Q: The target is an acylphosphatase from Motilimonas: MAHIGVEVLVSGVVQGVGFRFFTTREAEKLEITGHVSNLADGDVRVEAYGDPANIKTLLAWLEHGPNSAKVAHLVAKEIPFKQVHAFTVE
The starting antibody Fv, numbered sequentially along its heavy (HC) and light (LC) chains, is: VH: EVQLVESGAEVKKPGASVKVSCKASGYTSTSLYSHWVRQAPGQRLEWMGWIDLDDGETKYSQKFQDRVTITRDTSASTAYMELSSLRSEDTAIYYCARGFNIKVEIDFLNLPDYLKYWGQGTLVTVSS VL: QSALTQPASVSGSPGQSITISCTGTSSDLGDDNYVSWFQQHPGKAPKLMLYDDSKLPSGVSSRFSGSKSGNTASLTISGLQAEDEADYYCSSETDDSIVVFGGGTKLTVL

Predicted complex (target, then binder):
Amino acid sequence: MAHIGVEVLVSGVVQGVGFRFFTTREAEKLEITGHVSNLADGDVRVEAYGDPANIKTLLAWLEHGPNSAKVAHLVAKEIPFKQVHAFTVE
Amino acid sequence: EVQLVESGAEVKKPGASVKVSCKASGYTSTSLYSHWVRQAPGQRLEWMGWIDLDDGETKYSQKFQDRVTITRDTSASTAYMELSSLRSEDTAIYYCARGFNIKVEIDFLNLPDYLKYWGQGTLVTVSS
Amino acid sequence: QSALTQPASVSGSPGQSITISCTGTSSDLGDDNYVSWFQQHPGKAPKLMLYDDSKLPSGVSSRFSGSKSGNTASLTISGLQAEDEADYYCSSETDDSIVVFGGGTKLTVL
């Protein structure tokens, strides 16, 4: 199966709630590489590379996020695949 | 938290129509379909149709296509299902349902509609 | 309209595992048709327990698992508990973007 790249923008009460930490753990379980970062506007950005089925699973998880978060909106867009070796916090 | 709240129970006579509403809160994404499913007493779930919340396109099951109309308001926060020419066998609980609150702008990564969120159900009773 | 075939009832004792089958045609439940499973307690709306054949939504116990082989999907509940007593429905989205449900299975915990 070809791996894909996606960018996910997550809005709501999503910073300062452990979002990046728990996203990293979920991505590692799903063999997804990339990174998660806080944006200046209060959103969280996820850059994810992996198997399409595992990406779908990550998207379903991000829709809720960690229990302390309140996700209001989640948009996923395709980005070019990039071979990276880990999932990190930036 | 996503919640779907349906309009109250209805009692109708044969030949009438019923329109059930379904208001979403906490659901901001166009993940893109609002579904309607009914369940007669003691019976299986029956899918009736969906509406694409973004553009208003509809798809109906063959069983209901001549009598059902699904619509939504301009904000897409509320969807409606209208069933006309009611018969006694239309007595059922009518549910609205929506998928995960995710917008996917990737053609090949289509998320099938998984009916994650359900309304509480609206009892429609058709009696003479 | 097509329907998926489920057994009418299954039963098990607390702590056991049970499996509920769901069978359809190749156009309703084939390789390209993803299966969802729903739990419904009396008087309540259905609850999504599994999607995409085998995936768990947030908040659903890992005692629930799913698989699909050929034109048959299966729901397995391990470590059966009294609260698992409910009706269970499978569903599939067909190639024409319509949804079909199984006839439902009543699970009794003895």

A: Nothing here is measured; both the structures and the outcomes are computed predictions.

Q: How does HC N101→L / LC D52→N affect binding?

A: Predicted binding is impaired. HC N101 rests against target E63 and hydrogen-bonds to it through its backbone, while LC D52 grazes target K56. The mutant has no reliable placement. Losing polarity or charge beside these charged residues may hurt, but neither change is isolated.

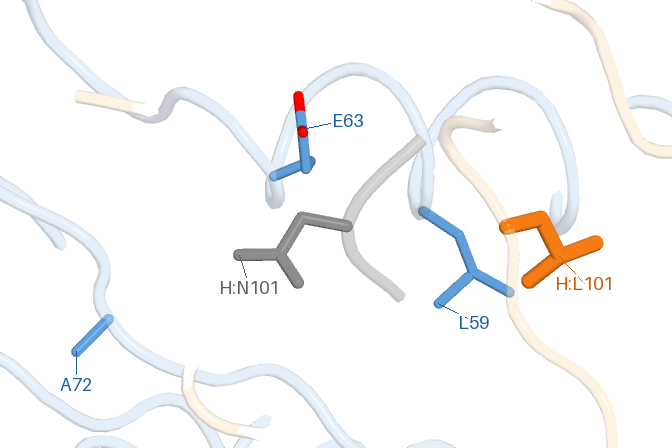
HC N101→L overlaid on the earlier design's pose, with the old side chain gray, the new one orange, and target L59, E63 and A72 blue. These views use one predicted model apiece and draw its polar contacts as dashes; the discussion ignores those that don't recur across predictions.

Q: Is HC L32→Q / HC K103→E / LC K55→N a poorer binder than the working design?

A: No, it is modelled as equivalent, and is not kept. HC 103 pairs with target L74 and A76 backbone to backbone, which probably explains why it tolerates charge reversal. LC 55 loses its hydrogen bonds to target A53 and T57, and HC 32 makes no lasting contact either way.

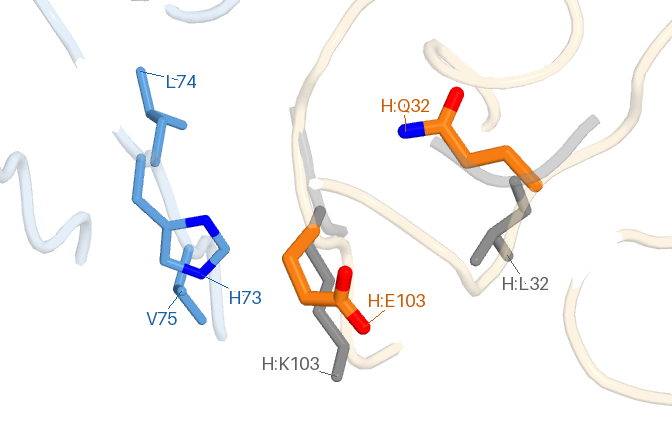
HC K103→E / HC L32→Q, with target H73, L74 and V75.

Q: True or false: HC L111→F / LC P57→A strengthens binding.

A: True, predicted binding improves greatly, and this becomes the working design. HC 111 lies against target K56 before and after, while LC 57 has no stable contact. An aromatic ring may cover lysine's long hydrocarbon stem better, though removing the proline could also contribute.

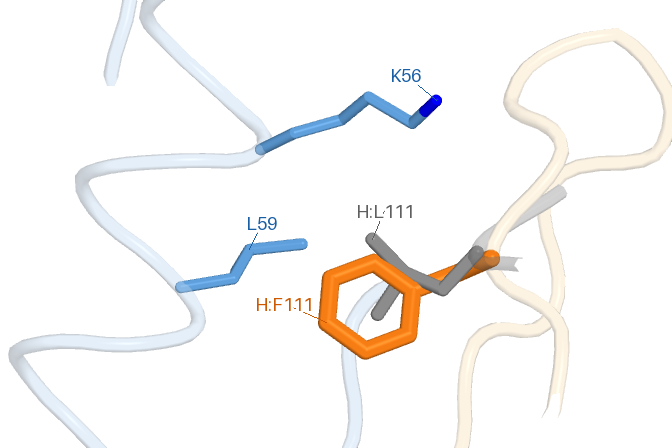
HC L111→F, with target K56 and L59.

Q: Verdict on HC F111→Y / HC K116→T?

A: Strongly detrimental in the prediction. Beforehand, HC F111 meets target K56 and HC K116 brushes target E63; afterwards, no dependable binding arrangement emerges. The added hydroxyl may fit poorly, or the positive charge near the glutamate may be missed.

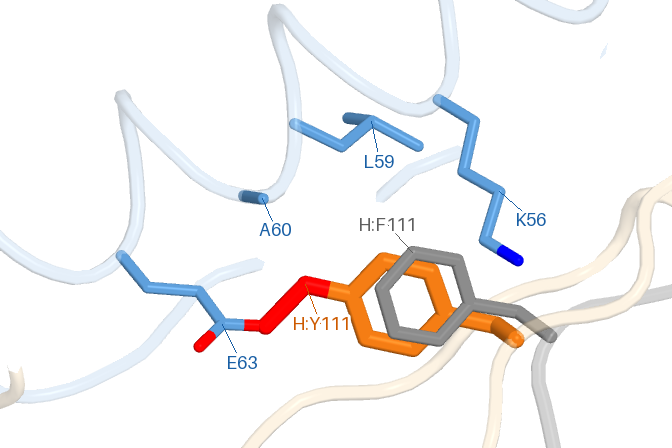
HC F111→Y, with target K56, L59, A60 and E63.

Q: Does HC T28→A / HC E105→G do anything to binding?

A: Yes, it is predicted to weaken it sharply. HC E105 pairs its backbone with target A76 and contacts V75 and K77, whereas HC T28 only skims target A72 and H73. The mutant cannot be placed with confidence. Glycine's flexibility could loosen the paired strand, although its effect is not isolated.

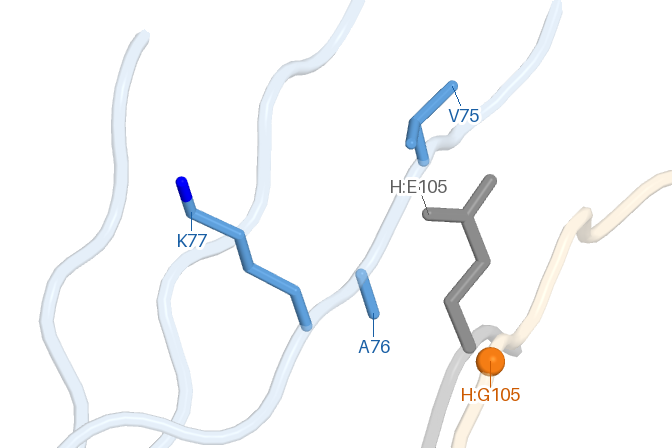
HC E105→G, with target V75, A76 and K77.

Q: Is HC D107→P predicted to be the better binder?

A: Yes, predicted better, and it is carried forward. Neither residue holds a contact with the target, so contacts do not explain the gain. Proline may stiffen the CDR-H3 loop between HC I106 and HC F108, which both touch the target.

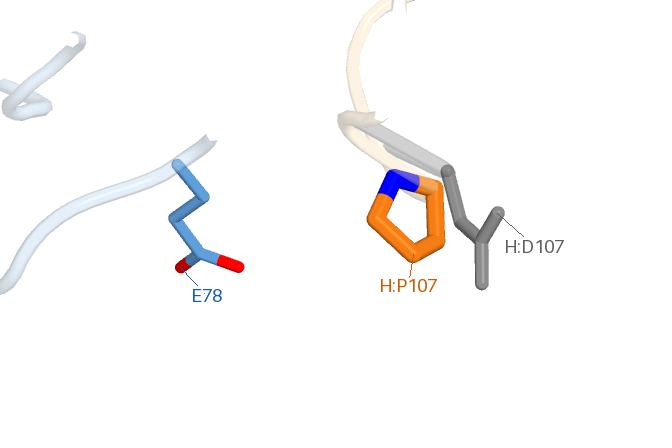
HC D107→P, with target E78.

Q: Characterise the outcome of HC L32→Q / HC K103→E / HC F111→L.

A: Computed binding is badly impaired. HC F111 here reaches target K56 and L59, but leucine reaches only K56. The salt bridge from HC K116 to target E63 and the hydrogen bond from HC N101 to target A72 disappear, although LC S58 gains one to target H64. The first two changes appear in an earlier neutral mutant and alter none of their own contacts, so the lost ring is the likeliest cause.

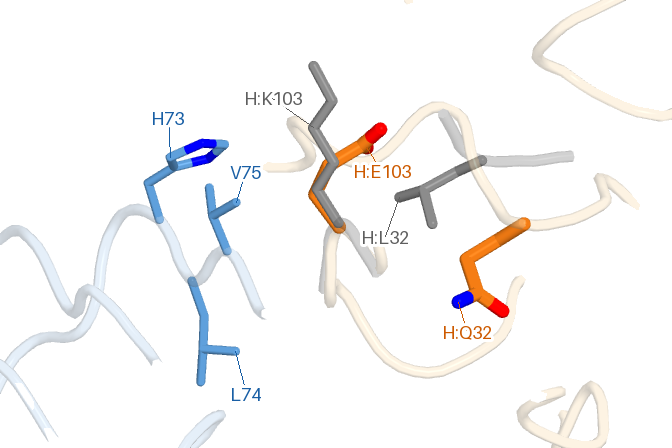
HC K103→E / HC L32→Q, shown with target H73, L74 and V75.

Q: Is HC E105→Y a poorer binder than the working design?

A: Yes, it is predicted to be poorer. Tyrosine retains the contacts with target A76 and K77, and adds contact with V75 and a backbone hydrogen bond with E78. These additions leave the decline unexplained.

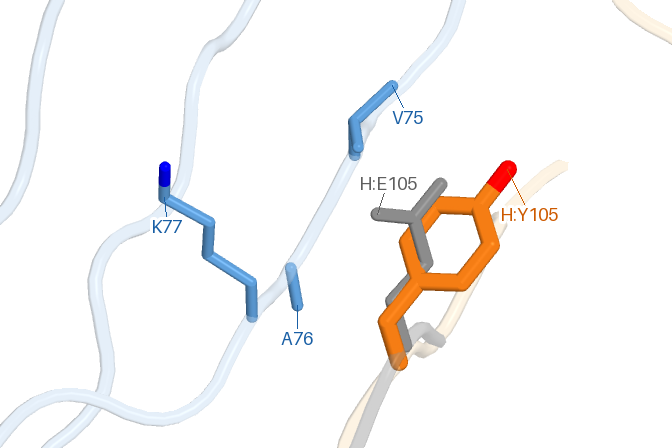
HC E105→Y, with target V75, A76 and K77.

Q: True or false: LC K55→Y strengthens binding.

A: False; modelled binding gets weaker. The lysine lies against target T57, whereas tyrosine only grazes A53 and T57. A rigid ring may settle less easily on this helix.

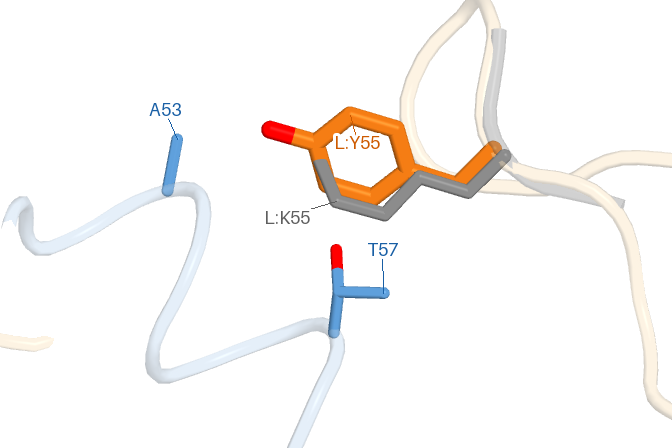
LC K55→Y, with target A53 and T57.

Q: Verdict on HC K103→E / HC V104→L / HC E105→Y?

A: Predicted to be beneficial, and all three enter the working design. HC E103 adds a hydrogen bond to target H73, HC L104 lightly touches target L59 as well as A76, and HC Y105 extends the backbone pairing to target E78. Elsewhere, LC S58 meets target H64 and HC N101 loses its bond to target A72. Since the tyrosine alone is unfavorable, the gain seems to depend on its neighbors, but no single change can be credited.

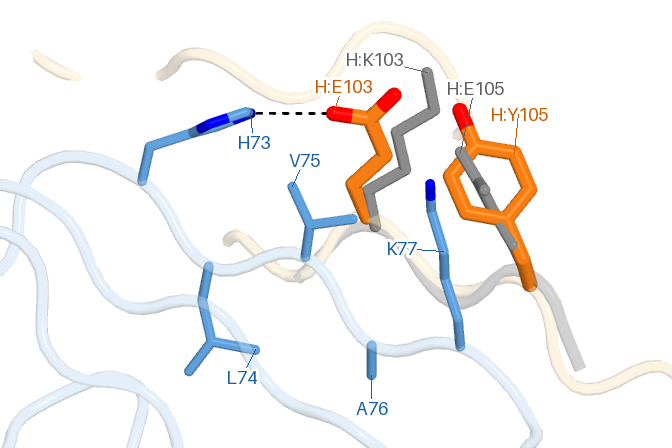
HC K103→E / HC E105→Y, with target H73 through K77.

Q: Does HC T28→R do anything to binding?

A: Not really, the prediction is neutral, and threonine stays. Both residues lean on target H73, so the extra length and charge apparently add little.

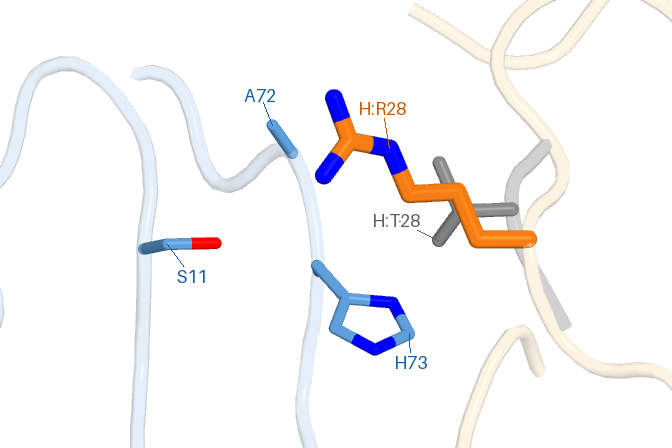
HC T28→R, with target S11, A72 and H73.

Q: Is HC L104→N / HC Y117→I predicted to be the better binder?

A: No, predicted far worse. HC Y117 touches and hydrogen-bonds to target E63; isoleucine, lacking the reach and the hydroxyl, does neither. HC 104 loses its light touch on target L59, which HC F111 now contacts. HC Y105, LC Y51 and LC K55 also lose interactions with target E78, A60 and T57, respectively, suggesting a wider shift that either change could cause.

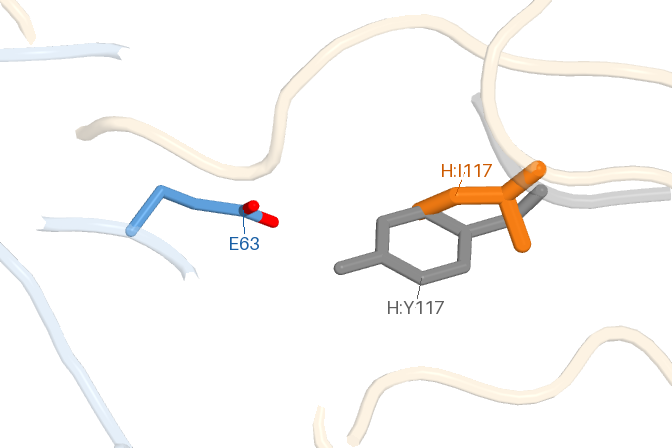
HC Y117→I, with target E63.

Q: Characterise the outcome of HC F100→S / LC Y51→N.

A: Predicted binding is severely impaired. Both rings cover target A60, and HC F100 also meets target E63. Serine merely brushes E63, asparagine makes no lasting contact, and HC I102 leaves E63 too. A new hydrogen bond from HC K116 to target H64 does not compensate. Small polar side chains probably cannot cover the alanine's nonpolar surface.

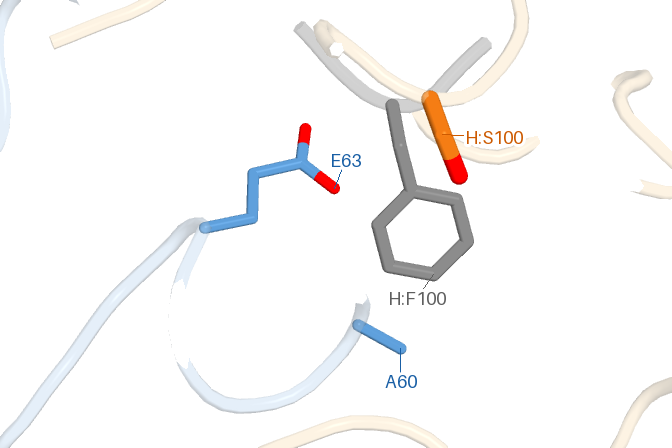
HC F100→S, with target A60 and E63.

Q: Is HC T28→S / HC F108→M / LC Y51→S a poorer binder than the working design?

A: Yes, much poorer in the model. HC S28 gains a hydrogen bond to target H73, HC M108 keeps target I4 but trades E78 for P52, and LC S51 loses target A60. Removing either aromatic ring could account for the drop.

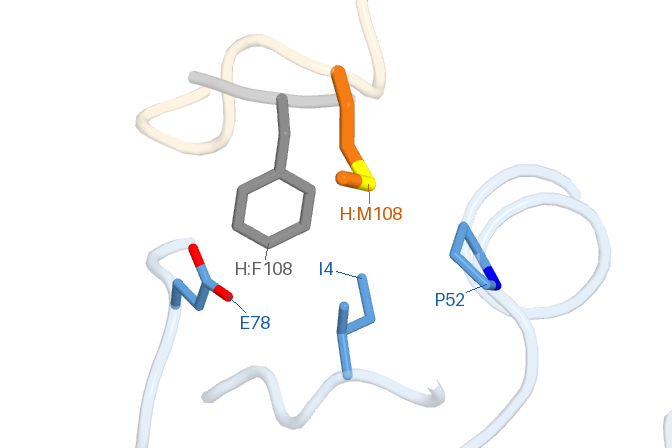
HC F108→M, with target I4, P52 and E78.

Q: True or false: HC S34→T / HC Y105→K / HC F111→L strengthens binding.

A: False; binding is expected to be far weaker. HC K105 keeps target V75, A76 and K77 but loses the backbone bond with E78, and HC 34 has no stable contact either way. HC L111 still meets target K56, yet leucine again accompanies the poorer design, suggesting that the ring matters.

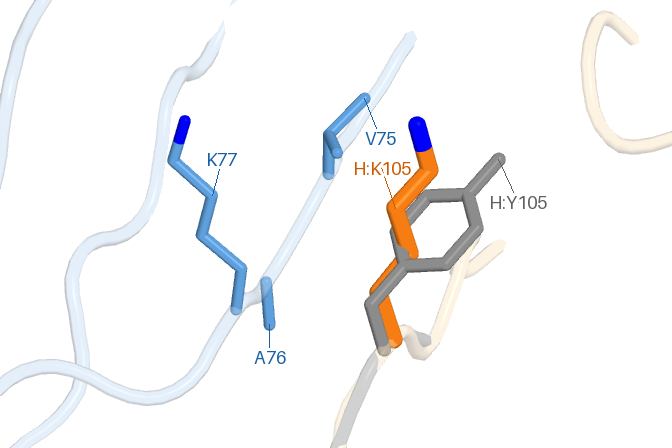
HC Y105→K, with target V75, A76 and K77.

Q: Verdict on HC F100→E / HC F108→N?

A: Highly detrimental by prediction, with no trustworthy placement of the mutant. HC F100 covers target A60 and E63, and HC F108 covers target I4 and E78. Both changes remove nonpolar surface, and the new glutamate may also repel target E63.

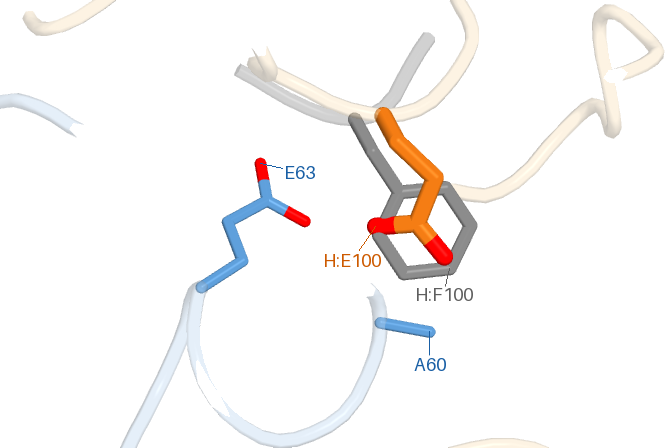
HC F100→E, with target A60 and E63.

Q: Which design comes out best overall?

A: The one carrying HC K103→E / HC V104→L / HC E105→Y / HC D107→P / HC L111→F / LC P57→A. It is predicted to bind far better than the start, with a confidently modelled interface. Its sequence is: VH: EVQLVESGAEVKKPGASVKVSCKASGYTSTSLYSHWVRQAPGQRLEWMGWIDLDDGETKYSQKFQDRVTITRDTSASTAYMELSSLRSEDTAIYYCARGFNIELYIPFLNFPDYLKYWGQGTLVTVSS VL: QSALTQPASVSGSPGQSITISCTGTSSDLGDDNYVSWFQQHPGKAPKLMLYDDSKLASGVSSRFSGSKSGNTASLTISGLQAEDEADYYCSSETDDSIVVFGGGTKLTVL

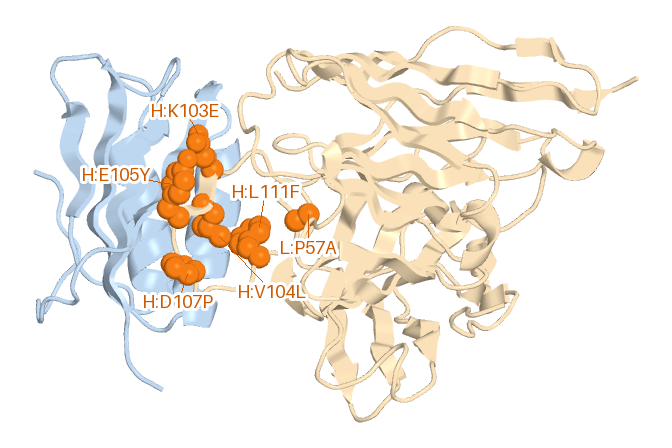
The final complex, with the target pale blue, the binder pale orange and the changed side chains as orange spheres.

Q: What does this target want from a binder?

A: The predictions favor a CDR-H3 whose backbone, at HC 103 and 105, pairs with the target strand at L74, A76 and E78. Glutamate, leucine and tyrosine at HC 103 to 105 are favored as a set, along with proline at HC 107. Nonpolar HC I102, I106 and F108 cover target L59, V6 and I4, respectively.

Along the target helix, they favor aromatic rings: HC F111 against K56, HC F100 and LC Y51 over A60, and HC Y117 hydrogen-bonding to E63. Polar partners complete the modelled site, with LC D52 and HC Y114 at target K56, LC K55 at target T57, and LC S58 at target H64.

They disfavor tyrosine at LC 55, and at HC 105 without the neighboring changes. On evidence from combined changes only, they also argue against glycine at HC 105, leucine or tyrosine at HC 111, and giving up the rings at HC 100, 108 and 117 or LC 51.